Antibody recognition of a charged helical surface on a cyanobacterial nucleotidyltransferase domain

A surface that mixes charged side chains, aromatic rings and exposed backbone poses a chemical problem: a binder must replace the water around the polar groups while also covering the nonpolar ones. The target here, a polymerase beta nucleotidyltransferase domain-containing protein from Cyanophyceae, presents such a surface to an antibody Fv. All complex structures and binding outcomes described below are computed, and none is measured.

Target sequence: MDSAKCQRLEAVGWKIGTTEEFLELSSISPSLADERMQAYIRTAQQQKQLLAEQMIQRYQRGWEVAREVAEILKREFGADCVVVFGSLLDQQRIHLQSDVDLAVGGLNPKYYFQAVARLQEIDSTFAVDLVEIDNSYLYIKNAIAQGIEL

Starting Fv: VH: QVQLQESGPGLVKPSETLSLTCTVSGGSVSSDVWSWIRQPPGKGLEWIGYIVEGVLFEYNPSLKSRVTISVDTAKNQFSLNLNSVTAADTAVYYCAREGLITVDGGRQYYPMDVWGQGTPVTVSS VL: DIVMTQSPLSLPVTPGEPASMSCRSSQSLVKSYGRQILDWYLQKPGQSPQLLIYLASKRFSGVSDRFSGSGSGTNFTLKISRVEAEDVGVYYCMQDIHDPYTFGPGTKVDIK

The predicted pose of the binder on its target:
């Protein structure tokens, strides 16, 4: 298994090659197998680092969205108060698909669907979940009590 | 332009159910907020309730146990049923639209911007 | 329930002169950003109510600039700069900040 195309790919990293090809190379040329394993490890470390940075940015952006939404609810729809709860309260709970969970007090129910639609327009990468404090069960009110008022 | 017309019997016997219909033209009953209001002879206005089709309804607590508001999308109508009527329910009944207005700073508001002409209802034996 | 009161209950007027009436609520009608949740309606004789002023001070489409609304908190005023014969009727204030919606008892404007 000798191909001029495979030699070019070793120079540019892990663009081509299978696990089977890697294992065969390690039995014939241990130094080539070790170089491919190290390139694979570096790629995985870079992806992990990128993901960690994206999660930090997601957390920060989620809070910016929450503050913008709270102002909109009060100014455009006449809400009295807004509380952040859920995963935004703990940076360790954030992932790339985390929602923004908000509770609102003093929102007239006839505005609810217009408000929800408006809140989704702020940043399409977030689902904004809106709960009405006045119409929530006690267990939801207890979760809201652990939240941060905006 | 949206227009509203109430219809129903003008005379209802005590203990029976008052049933009224509001026909919507120039708009869709599937959008906006739709209200019923009444006015006893020589008296002020009393809000009965509203409905948002497929979403929610709210009734005046003083009438809630006897009131149902419903929508017929096929006929483009919304209706009021008031159970167990008495002489105190004698009034002119209005239907109204609360139409969405956006004002300065993007503020959203639903005033009662269109009213029906009203239909008088007498509760009498 | 928010109780709405109006003064005067009867307001005789002379065409061409100004008129003023007040509305008072039992609770504040103010929301965040100075939002005043109060509307004014006119019911002309034999007619259904019609919207004049919404959000305390905004004139509805087609309403004459002779009408102006003002006020804050629990005290609101409707003014007519020059009364015309067509302004005769009952003026109601109304709040929808909380359910149920409640109307004032009305100010009846009549020609002297």

Numbering is sequential along each chain and follows no antibody scheme. The site comprises two largely helical stretches of the target, Glu71 to Asp80 and Gly106 to Gln114. Each candidate is built on the current lead, initially the starting Fv.

1. Heavy-chain p.Gln108Asn shortens a CDR-H3 residue that pairs backbone to backbone with target Glu76 and lies against Phe77 and Tyr111. Benchmarked against the current lead, the variant ranks lower for predicted binding. It has no reliably modelled position on the target. Asparagine keeps the amide but lacks one methylene, so the reach to the aromatic rings probably matters.

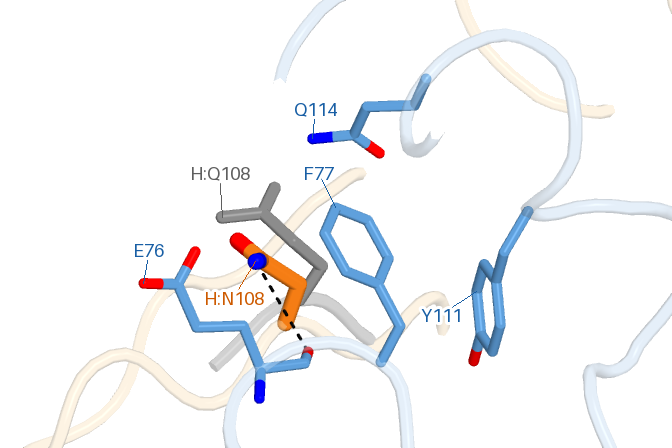
Heavy-chain p.Gln108Asn near target Glu76, Phe77, Tyr111 and Gln114, with the old side chain gray, the new one orange and target residues blue. Here and below, any dashes link polar atoms that lie close in one sampled model; only those that persist from model to model count as bonds in the text.

2. Light-chain p.Asp99Thr replaces a CDR-L3 acid that only grazes target Asn108. With this mutation, the binder is predicted to rank alongside the current lead. Threonine makes no lasting contact, and the aspartate, which is retained, appears to contribute little.

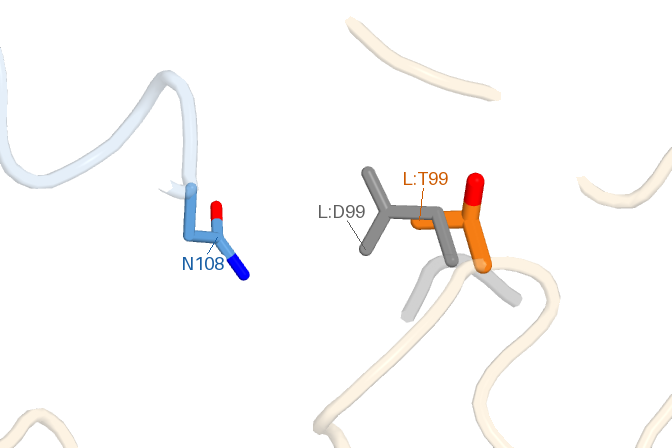
Light-chain p.Asp99Thr beside target Asn108.

3. Light-chain p.Asp96Thr alters a CDR-L3 residue that forms a salt bridge with target Lys110 and hydrogen-bonds through its backbone to Asn108. The predicted result is much worse binding. No dependable pose emerges. Threonine can still offer a backbone bond, so the missing negative charge is the likely cause.

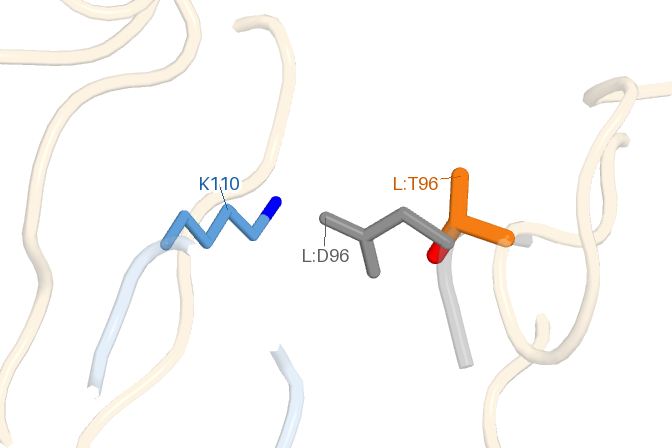
Light-chain p.Asp96Thr beside target Lys110.

4. Heavy-chain p.Tyr50Asn + light-chain p.Tyr33Phe changes two tyrosines, the first resting on target Lys110 and the second on Lys74 and Arg75. Against the current lead, the pair ranks far lower for predicted binding. The placement of the Fv becomes uncertain. Losing the ring against Lys110 or the light-chain hydroxyl could be responsible, but the effects cannot be separated.

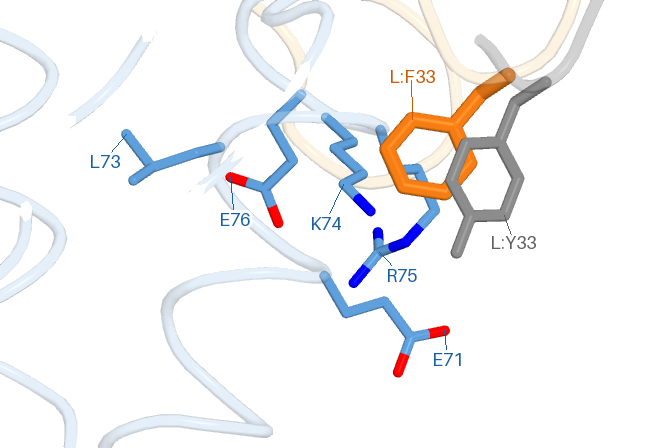
Light-chain p.Tyr33Phe, overlaid on the earlier pose, near target Glu71, Lys74 and Arg75.

5. Heavy-chain p.Gly99Pro affects a CDR-H3 residue with no persistent target contact. With proline here, the binder is expected to rank far below the current lead. The model finds no convincing docking arrangement, which direct contacts do not explain. Proline restricts backbone angles and may distort the loop beside heavy-chain Glu98, another salt-bridge partner of target Lys110.

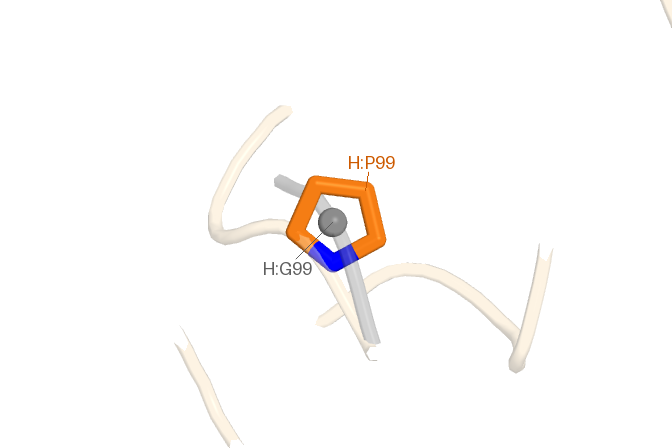
Heavy-chain p.Gly99Pro, overlaid on the earlier pose, with no target residue near enough to draw.

6. Light-chain p.Lys31Leu + p.Tyr33Met modifies CDR-L1. The lysine forms a salt bridge with target Asp80 and hydrogen-bonds to the backbone of Gly78 and Gly106, while the tyrosine lies along Lys74 and Arg75. In short, much worse binding is predicted. The complex has no well-defined pose. Leucine cannot reproduce the lysine's polar bonds, a plausible cause, although the lost ring may also contribute.

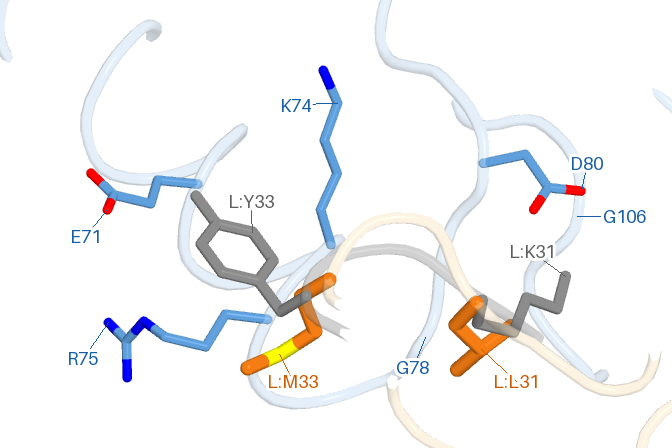
Light-chain p.Lys31Leu + p.Tyr33Met, overlaid on the earlier pose, near target Lys74, Arg75, Gly78, Asp80 and Gly106.

7. Heavy-chain p.Gly105Tyr + light-chain p.Arg35Met replaces a glycine whose backbone hydrogen-bonds to target Arg75 and an arginine that bonds to the backbone of Glu76. Benchmarked against the current lead, this candidate ranks higher for predicted binding and takes its place. Tyrosine keeps the backbone bond and also packs against Arg75, whereas methionine makes no stable contact. Light-chain Ser32 switches its hydrogen bond from the backbone of target Ala79 to that of Lys74. An aromatic ring suits arginine's broad side chain and may explain the gain, though neither mutation is tested alone.

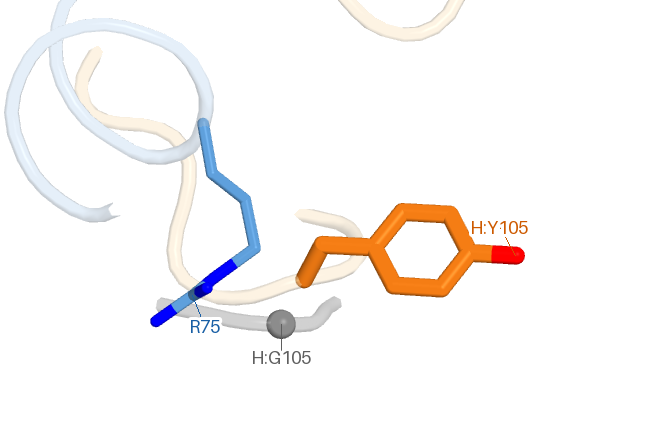
Heavy-chain p.Gly105Tyr beside target Arg75.

8. Heavy-chain p.Arg107Asn + p.Tyr110Met changes two CDR-H3 residues. The arginine rests on target Glu76 and Phe77, and the tyrosine contacts Lys110 and Tyr111, bonding to the latter through its own backbone. With both mutations, the binder is predicted to fall far below the current lead. Its orientation cannot be assigned with confidence. Either loss of packing surface could account for this.

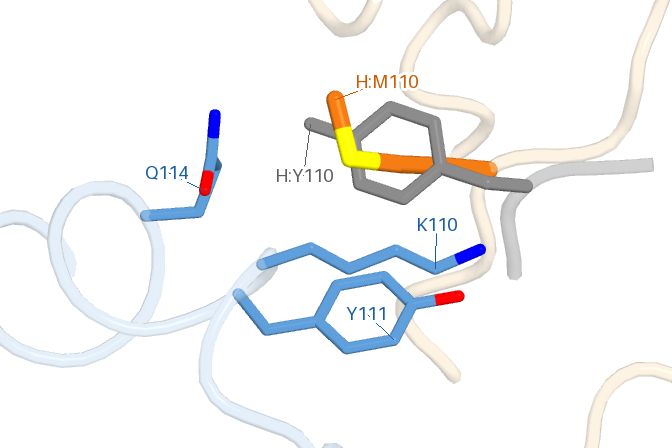
Heavy-chain p.Tyr110Met near target Lys110, Tyr111 and Gln114.

9. Heavy-chain p.Arg107Glu reverses the charge of that same arginine, which lies against target Glu76 and Phe77. The computed outcome is much worse binding. No trustworthy pose is obtained. Glutamate probably suffers both from its shorter reach and from repulsion by Glu76.

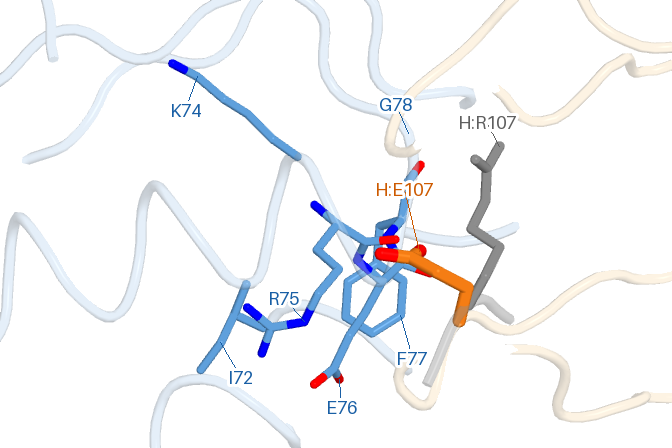
Heavy-chain p.Arg107Glu, overlaid on the earlier pose, near target Arg75, Glu76 and Phe77.

10. Heavy-chain p.Gly54Ala + p.Tyr109Lys alters a CDR-H2 glycine without regular target contact and a CDR-H3 tyrosine that brushes target Tyr111. Compared with the current lead, the pair ranks higher for predicted binding and is carried forward. The new residues engage the target no more than the old ones. Elsewhere, heavy-chain Tyr50 gains hydrogen bonds to target Asn108 and the Lys110 backbone, and heavy-chain Val52 settles against Lys110. The benefit seems indirect, perhaps a reseating of CDR-H2, and cannot be assigned to either mutation.

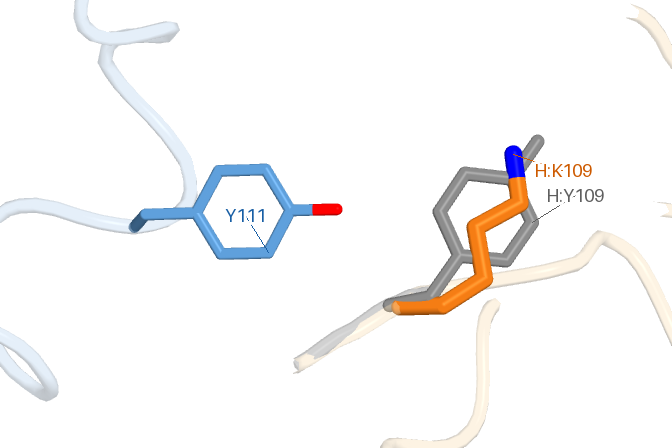
Heavy-chain p.Tyr109Lys beside target Tyr111.

11. Heavy-chain p.Glu53Asn + light-chain p.Met35Arg replaces a glutamate hydrogen-bonded to target Gln114 and reverts a methionine that makes no sustained contact. With these mutations, the binder is expected to rank below the current lead. Asparagine lies against target Phe113 but loses the Gln114 bond, while arginine regains the Glu76 backbone bond and contacts Gly78. The lost bond may outweigh these gains, or the arginine may cost more to desolvate than it returns.

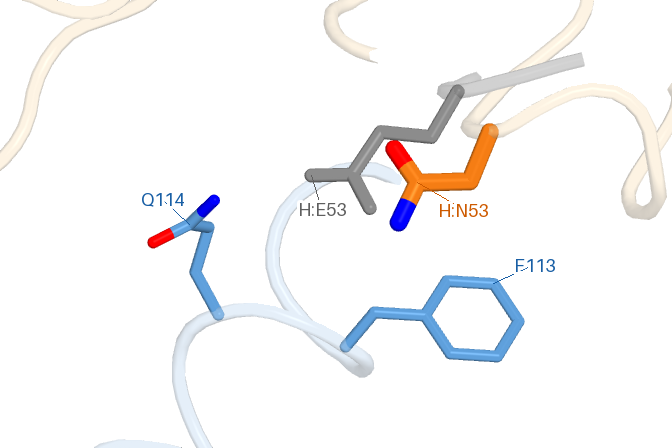
Heavy-chain p.Glu53Asn near target Phe113 and Gln114.

12. Light-chain p.Asp99Asn neutralizes an aspartate that now hydrogen-bonds to target Asn108. Essentially no change in binding is predicted, and the current lead stands. Asparagine only skims target Asn108 and Pro109, while heavy-chain Glu53 picks up contact with Phe113. As with threonine, the charge at this position appears dispensable.

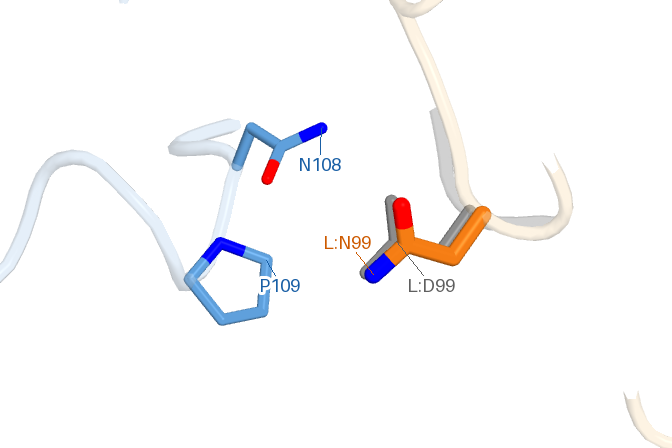
Light-chain p.Asp99Asn near target Asn108 and Pro109.

13. Heavy-chain p.Arg107Pro + light-chain p.Asp99Asn replaces the arginine lying against target Glu76 and the aspartate bonded to Asn108. Benchmarked against the current lead, the candidate ranks lower for predicted binding. Proline scarcely reaches target Arg75 and Glu76, and asparagine has no lasting contact. Heavy-chain Tyr105 loses its hold on Arg75, and heavy-chain Glu53 exchanges its Gln114 bond for contact with Phe113. Because the light-chain mutation alone is about neutral, proline is the likely cause, removing the long cationic side chain and perhaps bending the loop.

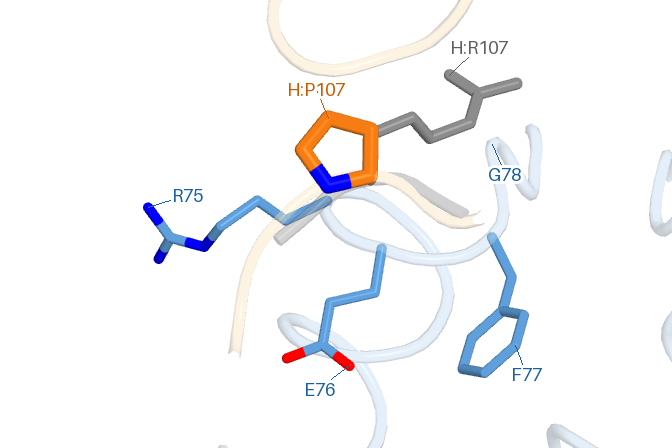
Heavy-chain p.Arg107Pro near target Arg75, Glu76, Phe77 and Gly78.

14. Heavy-chain p.Arg107Pro + light-chain p.His98Gln changes the arginine against target Glu76 together with a histidine at the edge of Asn108. With this pair, the binder is predicted to rank far below the current lead. Both new residues make only marginal contact. Heavy-chain Glu53 again meets target Phe113, but heavy-chain Tyr105 releases Arg75 and heavy-chain Tyr50 loses its bond to the Lys110 backbone. The repeated release of Arg75 implicates proline, while glutamine's share remains uncertain.

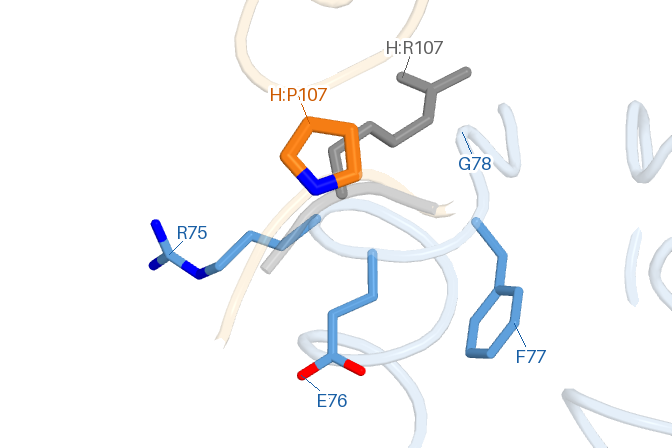
Heavy-chain p.Arg107Pro alongside target Arg75, Glu76, Phe77 and Gly78.

15. Heavy-chain p.Pro111Leu replaces a CDR-H3 proline that has no consistent contact with the target. The prediction is better binding, and this candidate becomes the current lead. Leucine likewise stays off the target. Heavy-chain Arg107 regains contact with target Phe77, while light-chain Lys31 and Ser32 lose packing against Asp80 and Lys74, respectively. These shifts do not clearly explain the gain, although removing proline may let the loop sit more favorably.

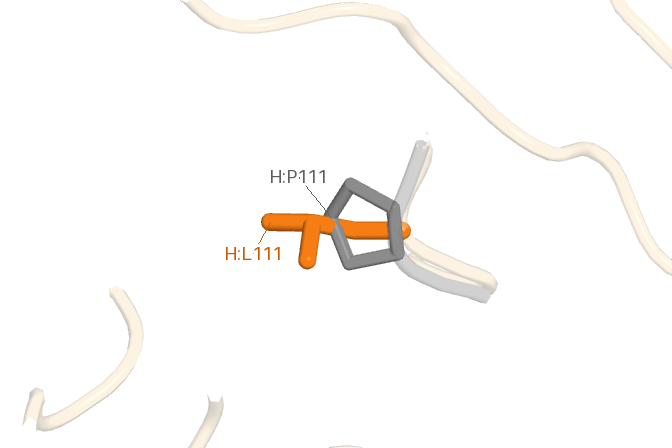
Heavy-chain p.Pro111Leu, with no target residue near enough to draw.

The best design overall carries heavy-chain p.Gly54Ala + p.Gly105Tyr + p.Tyr109Lys + p.Pro111Leu and light-chain p.Arg35Met. It ranks far above the starting Fv for predicted binding, and its interface is modelled with confidence.

Final Fv: VH: QVQLQESGPGLVKPSETLSLTCTVSGGSVSSDVWSWIRQPPGKGLEWIGYIVEAVLFEYNPSLKSRVTISVDTAKNQFSLNLNSVTAADTAVYYCAREGLITVDYGRQKYLMDVWGQGTPVTVSS VL: DIVMTQSPLSLPVTPGEPASMSCRSSQSLVKSYGMQILDWYLQKPGQSPQLLIYLASKRFSGVSDRFSGSGSGTNFTLKISRVEAEDVGVYYCMQDIHDPYTFGPGTKVDIK

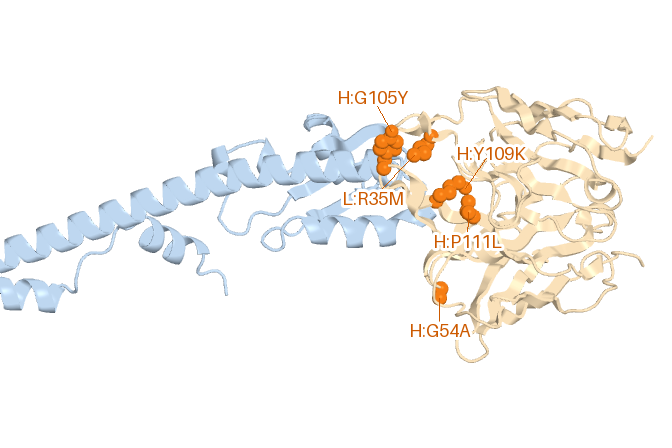
The whole final complex, with the target pale blue, the binder pale orange and side chains that differ from the start as orange spheres.

The predictions favor a binder that surrounds target Lys110 with acids, at light-chain Asp96 and heavy-chain Glu98, and with aromatic rings, at heavy-chain Tyr50 and Tyr110 and light-chain Tyr101. On the other helix, they favor tyrosines against target Arg75, at heavy-chain 105 and light-chain 33, and long side chains over Glu76 and Phe77, namely heavy-chain Arg107 and Gln108. Light-chain Lys31 supplies a positive charge for target Asp80 and the nearby backbone, while heavy-chain Val52, Val55 and Leu56 give Phe113 a nonpolar cover. Several of these preferences rest only on modelled contacts or paired mutations.

The changes to avoid, on the same computed evidence, are neutralizing light-chain Asp96, shortening heavy-chain Gln108, placing an acid at heavy-chain 107, and introducing proline at heavy-chain 99 or 107. Light-chain position 99 tolerates small neutral polar residues, and loop positions off the interface, such as heavy-chain 111, can improve predicted binding without touching the target.